Client: The target is a two-component transcriptional regulator from Candidatus Kaiserbacteria: MNEEKKHILIVEDEPEIRAIYAHKLTDSGFSVLTAPSGKEGLAAALQHQPDLVLLDILMADLSGIEVLKQLRAHDEWGAHVPVILLTNVNPIEAMGEVIGKDVVDAMPTYYLVKASNDPSEVVAKISEVLAEPIT

The starting nanobody, numbered sequentially, is: QVQLVESGGGLVQAGGSLRLSCAASGFSLRDLAVAWYRQAPGKEREWVAAIFGSIDITKYADSVKGRFTISRDNAKNTVYLQMNSLKPEDTAVYYCYVQWRRSYWGQGTQVTVSA

A model of the two together, with the target as the first chain:
């Protein structure tokens, strides 16, 4: 029996959306941390080093794109941690300015549009990413 | 078990074409953000192209825009980079890259474009 839960950080400034994902991820067997802003999300990610970060782009204080860039540049853990961007922002314009510019490997795992991905679909992708890979 | 394997590199004359493949095993490339990078001798690795999202949104570095096309075949669990109108400055080792459970790089495939 695997006794260690995977830890998810949700960075989302909309309290209702944040609560929906926290509830569904907890029910799916994850240990969940939440942050209501970009700056708090970045700080929590670096402090707690979760197994995955679910990250919105549009936040007033620090955008999720900037959080991702700073996370990837910070240390070895940050360079590798899975990040799922979940947002209504057009991914082509947002990602084109991040990828291949000033931050090597500032790639998310998935870029998911909220309107196109219900919470159960997002949780399924998180589960797939965090499934045990080997013996 | 988790592996990315690039293939399709080779020697080609300027103006020619090559198609690179990045095949994944041990995980699915479906909907995953996948990028191609390249590294010329003595230079930093640079981003070339990326594909992401369920509708296969694509982005390209300015240096390859209009000449290179990234695409995905989910049935073969493979991402392609079609490189047309190749120039000597495209000479490099090309790597595919994903951020999945962690960062994964392929081992690279050499592309050499002669004048």
């Amino acid at each position: 029996m695997n006794e260690e839960k995977k830890h998810i950080l949700i960075v989302e400034d909309e309290p209702e959306i944040r609560a929906i994902y926290a509830h569904k991820l907890t029910d799916s067997g994850f240990s969940v941390l939440t942050a209501p802003s970009g700056k708090e999300g970045l700080a929590a990610a670096l402090q707690h080093q979760p197994d995955l970060v679910l990250l919105d782009i549009l936040m007033a204080d620090l955008s999720g794109i900037e959080v991702l860039k700073q996370l990837r540049a910070h240390d070895e853990w940050g360079a590798h941690v899975p990040v799922i961007l979940l947002t209504n922002v057009n991914p082509i314009e947002a990602m084109g300015e991040v990828i291949g510019k000033d931050v090597v490997d500032a790639m998310p795992t998935y870029y998911l549009v909220k309107a196109s991905n219900d919470p159960s679909e997002v949780v399924a992708k998180i589960s797939e990413v965090l499934a045990e890979p080997i013996t | 078990q988790v592996q990315l394997v690039e293939s399709g590199g080779g020697l080609v004359q300027a103006g020619g074409s090559l198609r690179l493949s990045c095949a994944a095993s041990g995980f699915s490339l479906r909907d995953l953000a996948v990028a191609w990078y390249r590294q010329a001798p003595g230079k930093e690795r640079e981003w070339v192209a990326a594909i992401f999202g369920s509708i296969d949104i694509t982005k390209y570095a300015d240096s390859v825009k209009g000449r290179f096309t990234i695409s995905r075949d989910n049935a073969k669990n493979t991402v392609y980079l079609q490189m047309n109108s190749l120039k000597p400055e495209d000479t490099a080792v090309y790597y595919c890259y994903v951020q999945w459970r962690r960062s994964y790089w392929g081992q690279g495939t050499q592309v050499t474009v002669s004048a």

Consultant: All structures and binding effects here are computed predictions, not measurements.

Client: What do A33N and I57W do? Our Ala33 in CDR1 meets the target's Pro108 and Thr109, while Ile57 in CDR2 touches its Pro91 and Ile92.

Consultant: They bring a predicted gain and become the baseline. Asn33 keeps the backbone pairing with Thr109, hydrogen-bonds to Pro108's backbone and reaches the target's Met107 and Tyr110. Trp57 lies against target Met95, Gly100 and Val104. Either mutation could be responsible.

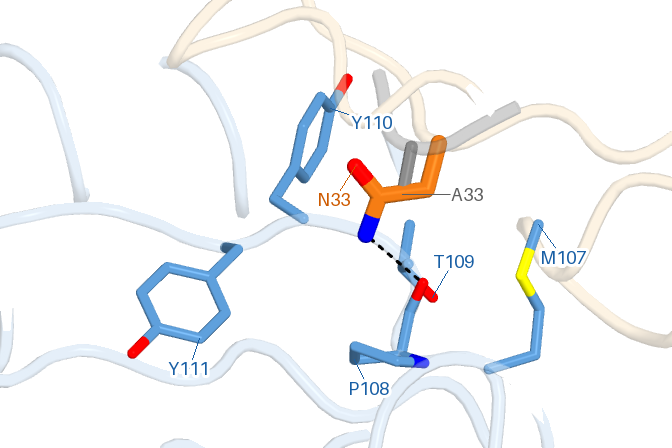
A33N beside target Met107 to Tyr111, with the old side chain gray, the new orange and target residues blue. The close-ups each come from a single predicted structure, whose polar contacts are dashed; the text follows the consensus of the predictions, so the two can differ.

Client: And F52I? This CDR2 phenylalanine contacts the target's Val103, Val104, Pro108 and Tyr111.

Consultant: That is predicted to diminish binding. Ile52 meets target Met95 and Ile99 instead, and our Asn33 loses its backbone pairing. The broad ring probably seats the binder better.

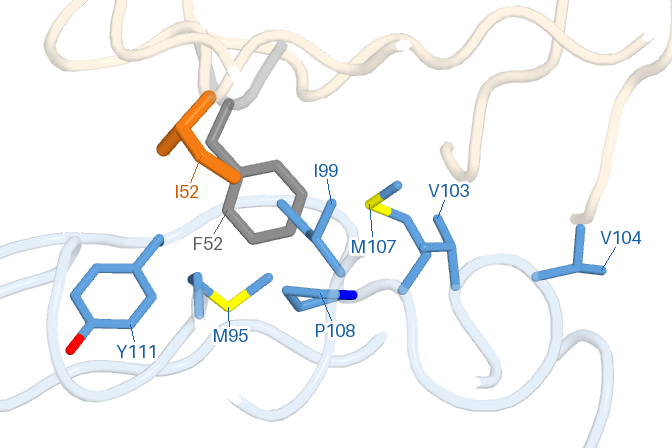
F52I with target Met95, Ile99, Val103, Val104, Pro108 and Tyr111.

Client: What about D31Q in CDR1? Asp31 rests against the target's Tyr110 and forms a salt bridge with its Lys125.

Consultant: The predicted loss is large. Gln31 hydrogen-bonds to Lys125 but leaves Tyr110, suggesting that a short, charged side chain fits better.

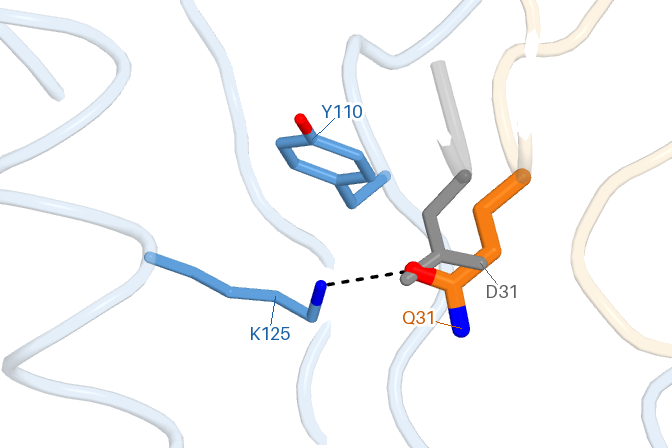
D31Q with target Tyr110 and Lys125.

Client: Suppose we combine S54G and Y97W. Ser54 in CDR2 grazes target Tyr111, Leu112 and Asn117; Tyr97 in CDR3 touches target Met107.

Consultant: Together they are predicted to be strongly deleterious, with no reliable binding mode. Tryptophan may crowd the interface, or glycine may loosen the loop.

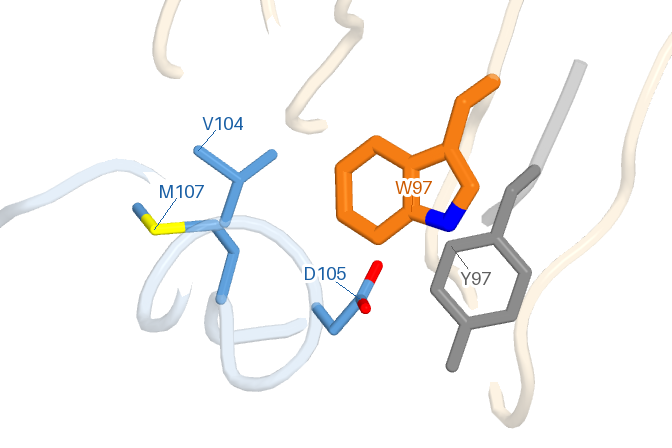
Y97W with target Val104, Asp105 and Met107.

Client: How does W57Y fare, given Trp57's contacts with target Met95, Gly100 and Val104?

Consultant: It is predicted to be neutral, so Trp57 stays. Tyrosine finds the target's Pro91 and Ile99 instead; this nonpolar surface apparently accepts either ring.

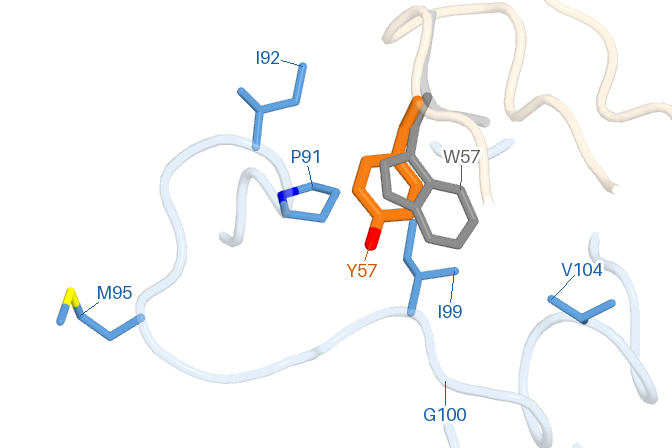
W57Y with target Pro91, Met95, Ile99, Gly100 and Val104.

Client: What of Q99F with R102S in CDR3? Gln99 touches target His80 and Met107, and its backbone hydrogen-bonds to Thr109. Arg102 only brushes His80.

Consultant: A large predicted loss follows, and the binder cannot be placed confidently. Phenylalanine may be ill-suited to this partly polar spot, though R102S could contribute.

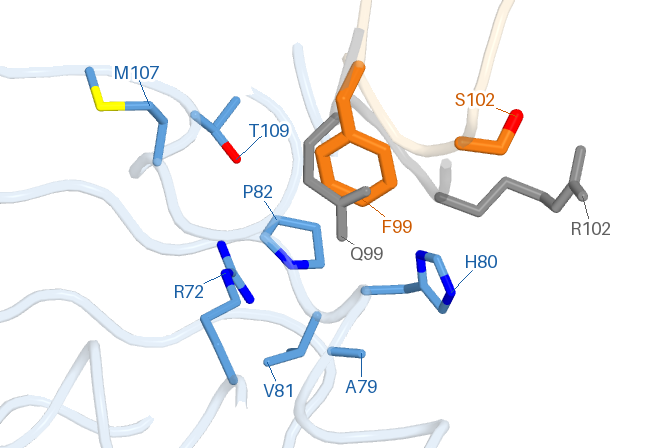
Q99F and R102S with target Arg72, His80, Met107 and Thr109.

Client: And W100F, where our CDR3 tryptophan lies against target Glu128 and Val129?

Consultant: This mutation is predicted to boost binding and joins the baseline. Phe100 keeps both contacts, and our Arg101 gains a hydrogen bond to Glu128's backbone. The smaller ring may let the loop settle better.

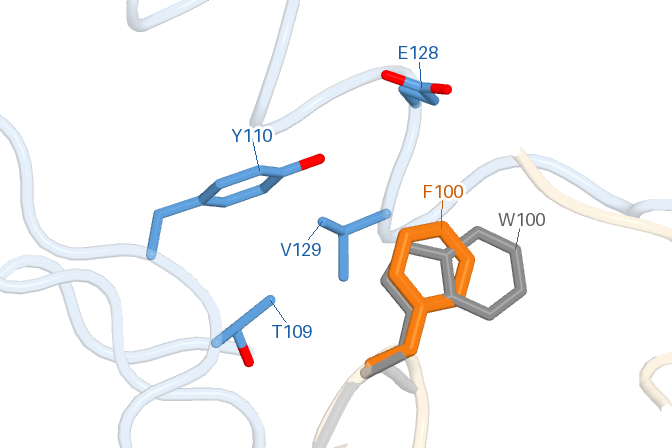
W100F with target Glu128 and Val129.

Client: What happens with A50I and S54F in CDR2? Ala50 touches target Val104, and Ser54 skims Tyr111, Leu112 and Asn117.

Consultant: The pair is predicted to diminish binding sharply, leaving no trustworthy placement. Both add bulk, so crowding at either position is plausible.

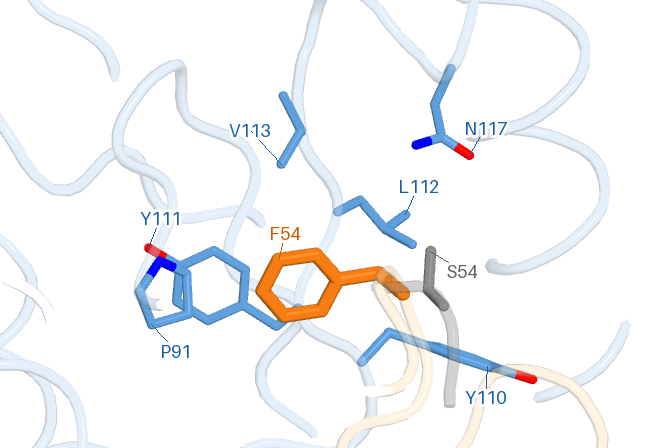
S54F laid onto the baseline's pose, with target Tyr111, Leu112 and Asn117.

Client: How about Y97W with R102L? Tyr97 contacts target Met107, while Arg102 hardly reaches His80.

Consultant: The predicted loss is large, with no dependable complex. Both variants containing Trp97 behave this way, which casts suspicion on it without isolating it.

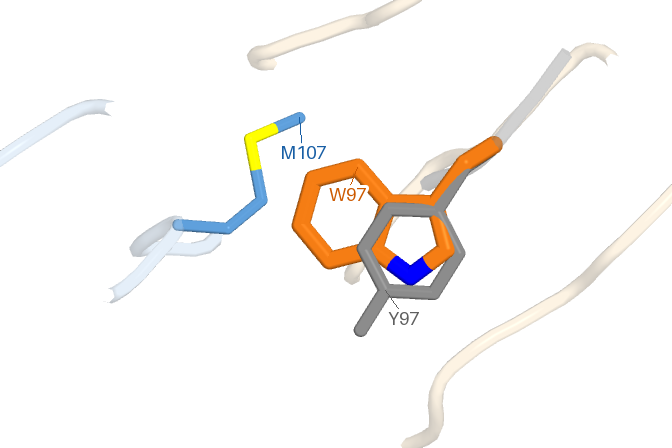
Y97W laid onto the baseline's pose, with target Met107.

Client: And Q99N with R101S? Gln99 hydrogen-bonds to the target's His80 backbone and Thr109; Arg101 bonds to the backbone of its Glu128 and Val129.

Consultant: This variant is predicted to be beneficial and becomes the baseline. Asn99 keeps those bonds and adds others to target Arg72 and Thr109, while Ser101 gives up arginine's. The shorter amide may suit this polar spot, but neither mutation is tested alone.

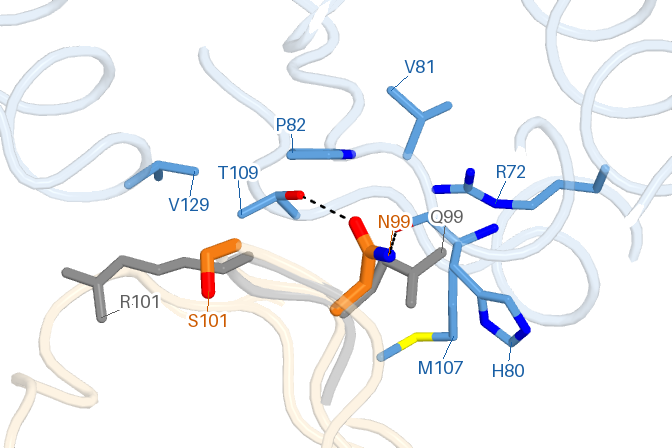
Q99N and R101S with target Arg72, His80, Thr109 and Val129.

Client: What does F100I do to the ring's contacts with target Glu128 and Val129?

Consultant: It gives a large predicted loss. Ile100 retains only Val129, and our Asn99 loses a hydrogen bond to target Thr109. A flat ring probably covers this surface better than a branched chain.

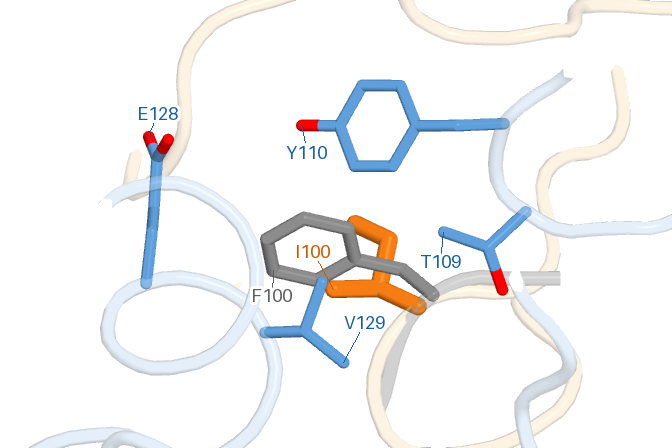
F100I with target Glu128 and Val129.

Client: What about L32R and R102M? Leu32 in CDR1 sits against target Thr109 and Tyr110, and Arg102 grazes His80.

Consultant: They are predicted to be strongly deleterious, and no convincing complex emerges. Burying a charge in leucine's place may be costly, although R102M cannot be cleared.

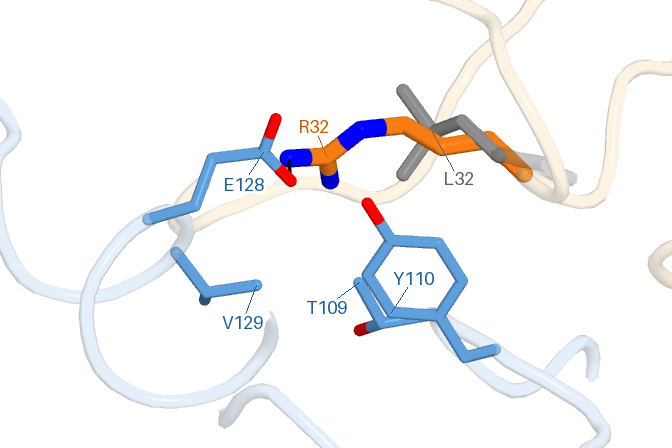
L32R with target Thr109 and Tyr110.

Client: And K59W with S101V? Lys59 in CDR2 forms a salt bridge with target Glu97 and touches Gly100, Lys101 and Val104. Our Ser101 brushes target Pro82 and Val129.

Consultant: The result is a large predicted loss. The binder shifts, Trp59 meets target Ile92 and Ile99, and Val101 makes little contact. Losing the salt bridge is a plausible, unisolated cause.

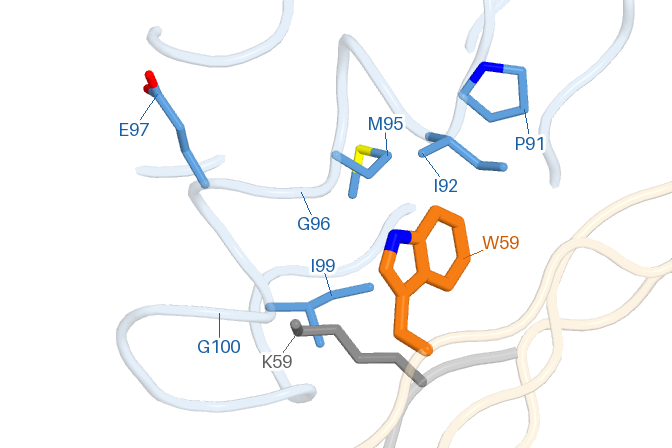
K59W with target Ile92, Glu97, Ile99 and Gly100.

Client: How does S54T do, given Ser54's faint contact with target Tyr111, Leu112 and Asn117?

Consultant: It is predicted to diminish binding. Threonine's own contacts are similar and don't explain why. Our Asn33, Ala50 and Phe52 lose contacts, so the added methyl may nudge the binder.

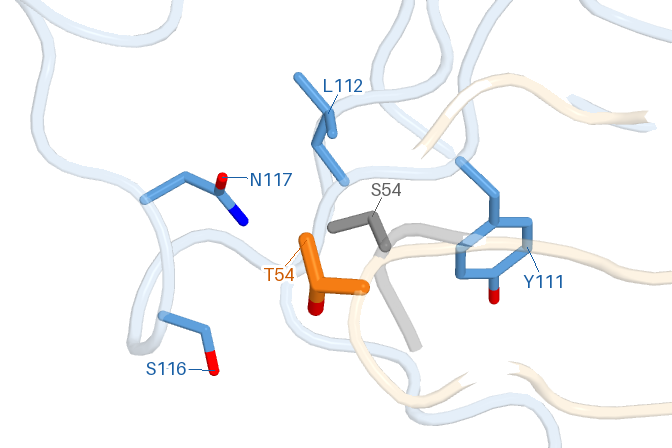
S54T with target Tyr111, Leu112 and Asn117.

Client: What about D31N with I55L? Asp31 engages target Tyr110 and Lys125, and Ile55 in CDR2 touches its Pro91 and Tyr111.

Consultant: The predicted loss is large. Asn31 lacks the salt bridge, and Leu55 moves to target Ile92. Alongside D31Q, this suggests the charge matters, though I55L may share the blame.

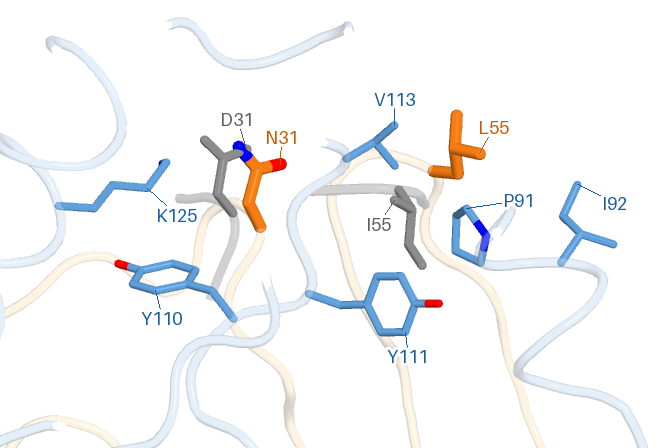
D31N and I55L with target Pro91, Ile92, Tyr110, Tyr111 and Lys125.

Client: Which design is best overall?

Consultant: The one carrying A33N, I57W, Q99N, W100F and R101S, with a confidently modelled interface and a large predicted gain over the start: QVQLVESGGGLVQAGGSLRLSCAASGFSLRDLNVAWYRQAPGKEREWVAAIFGSIDWTKYADSVKGRFTISRDNAKNTVYLQMNSLKPEDTAVYYCYVNFSRSYWGQGTQVTVSA

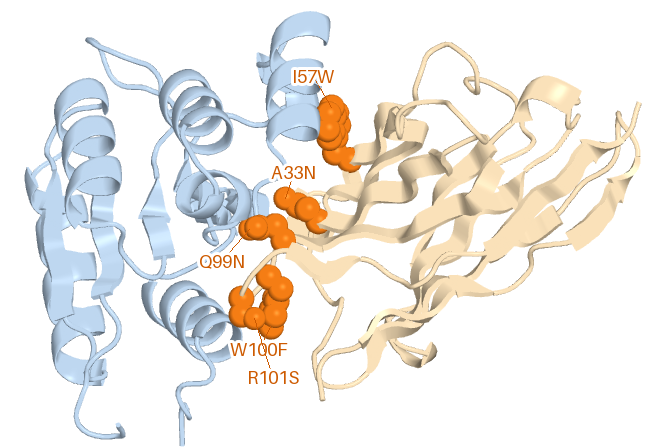
The final complex, with the target pale blue, the binder pale orange and changed side chains as orange spheres.

Client: So what does this target want from a binder?

Consultant: The predictions favor nonpolar packing supported by polar anchors. For packing, they favor Phe52 against the target's Val103, Val104, Pro108 and Tyr111, tryptophan or tyrosine at 57, and Phe100 against its Glu128 and Val129. The clearest polar preference is Asp31 opposite target Lys125. Paired mutations also point to Asn33 along the target's Pro108 and Thr109, Asn99 by its Arg72 and His80, and Lys59 opposite its Glu97.

They disfavor neutralizing our Asp31, swapping the rings at 52 or 100 for isoleucine, and enlarging Ser54. With less certainty, they argue against a charge at binder position 32 and added bulk at 50, 97 or 99.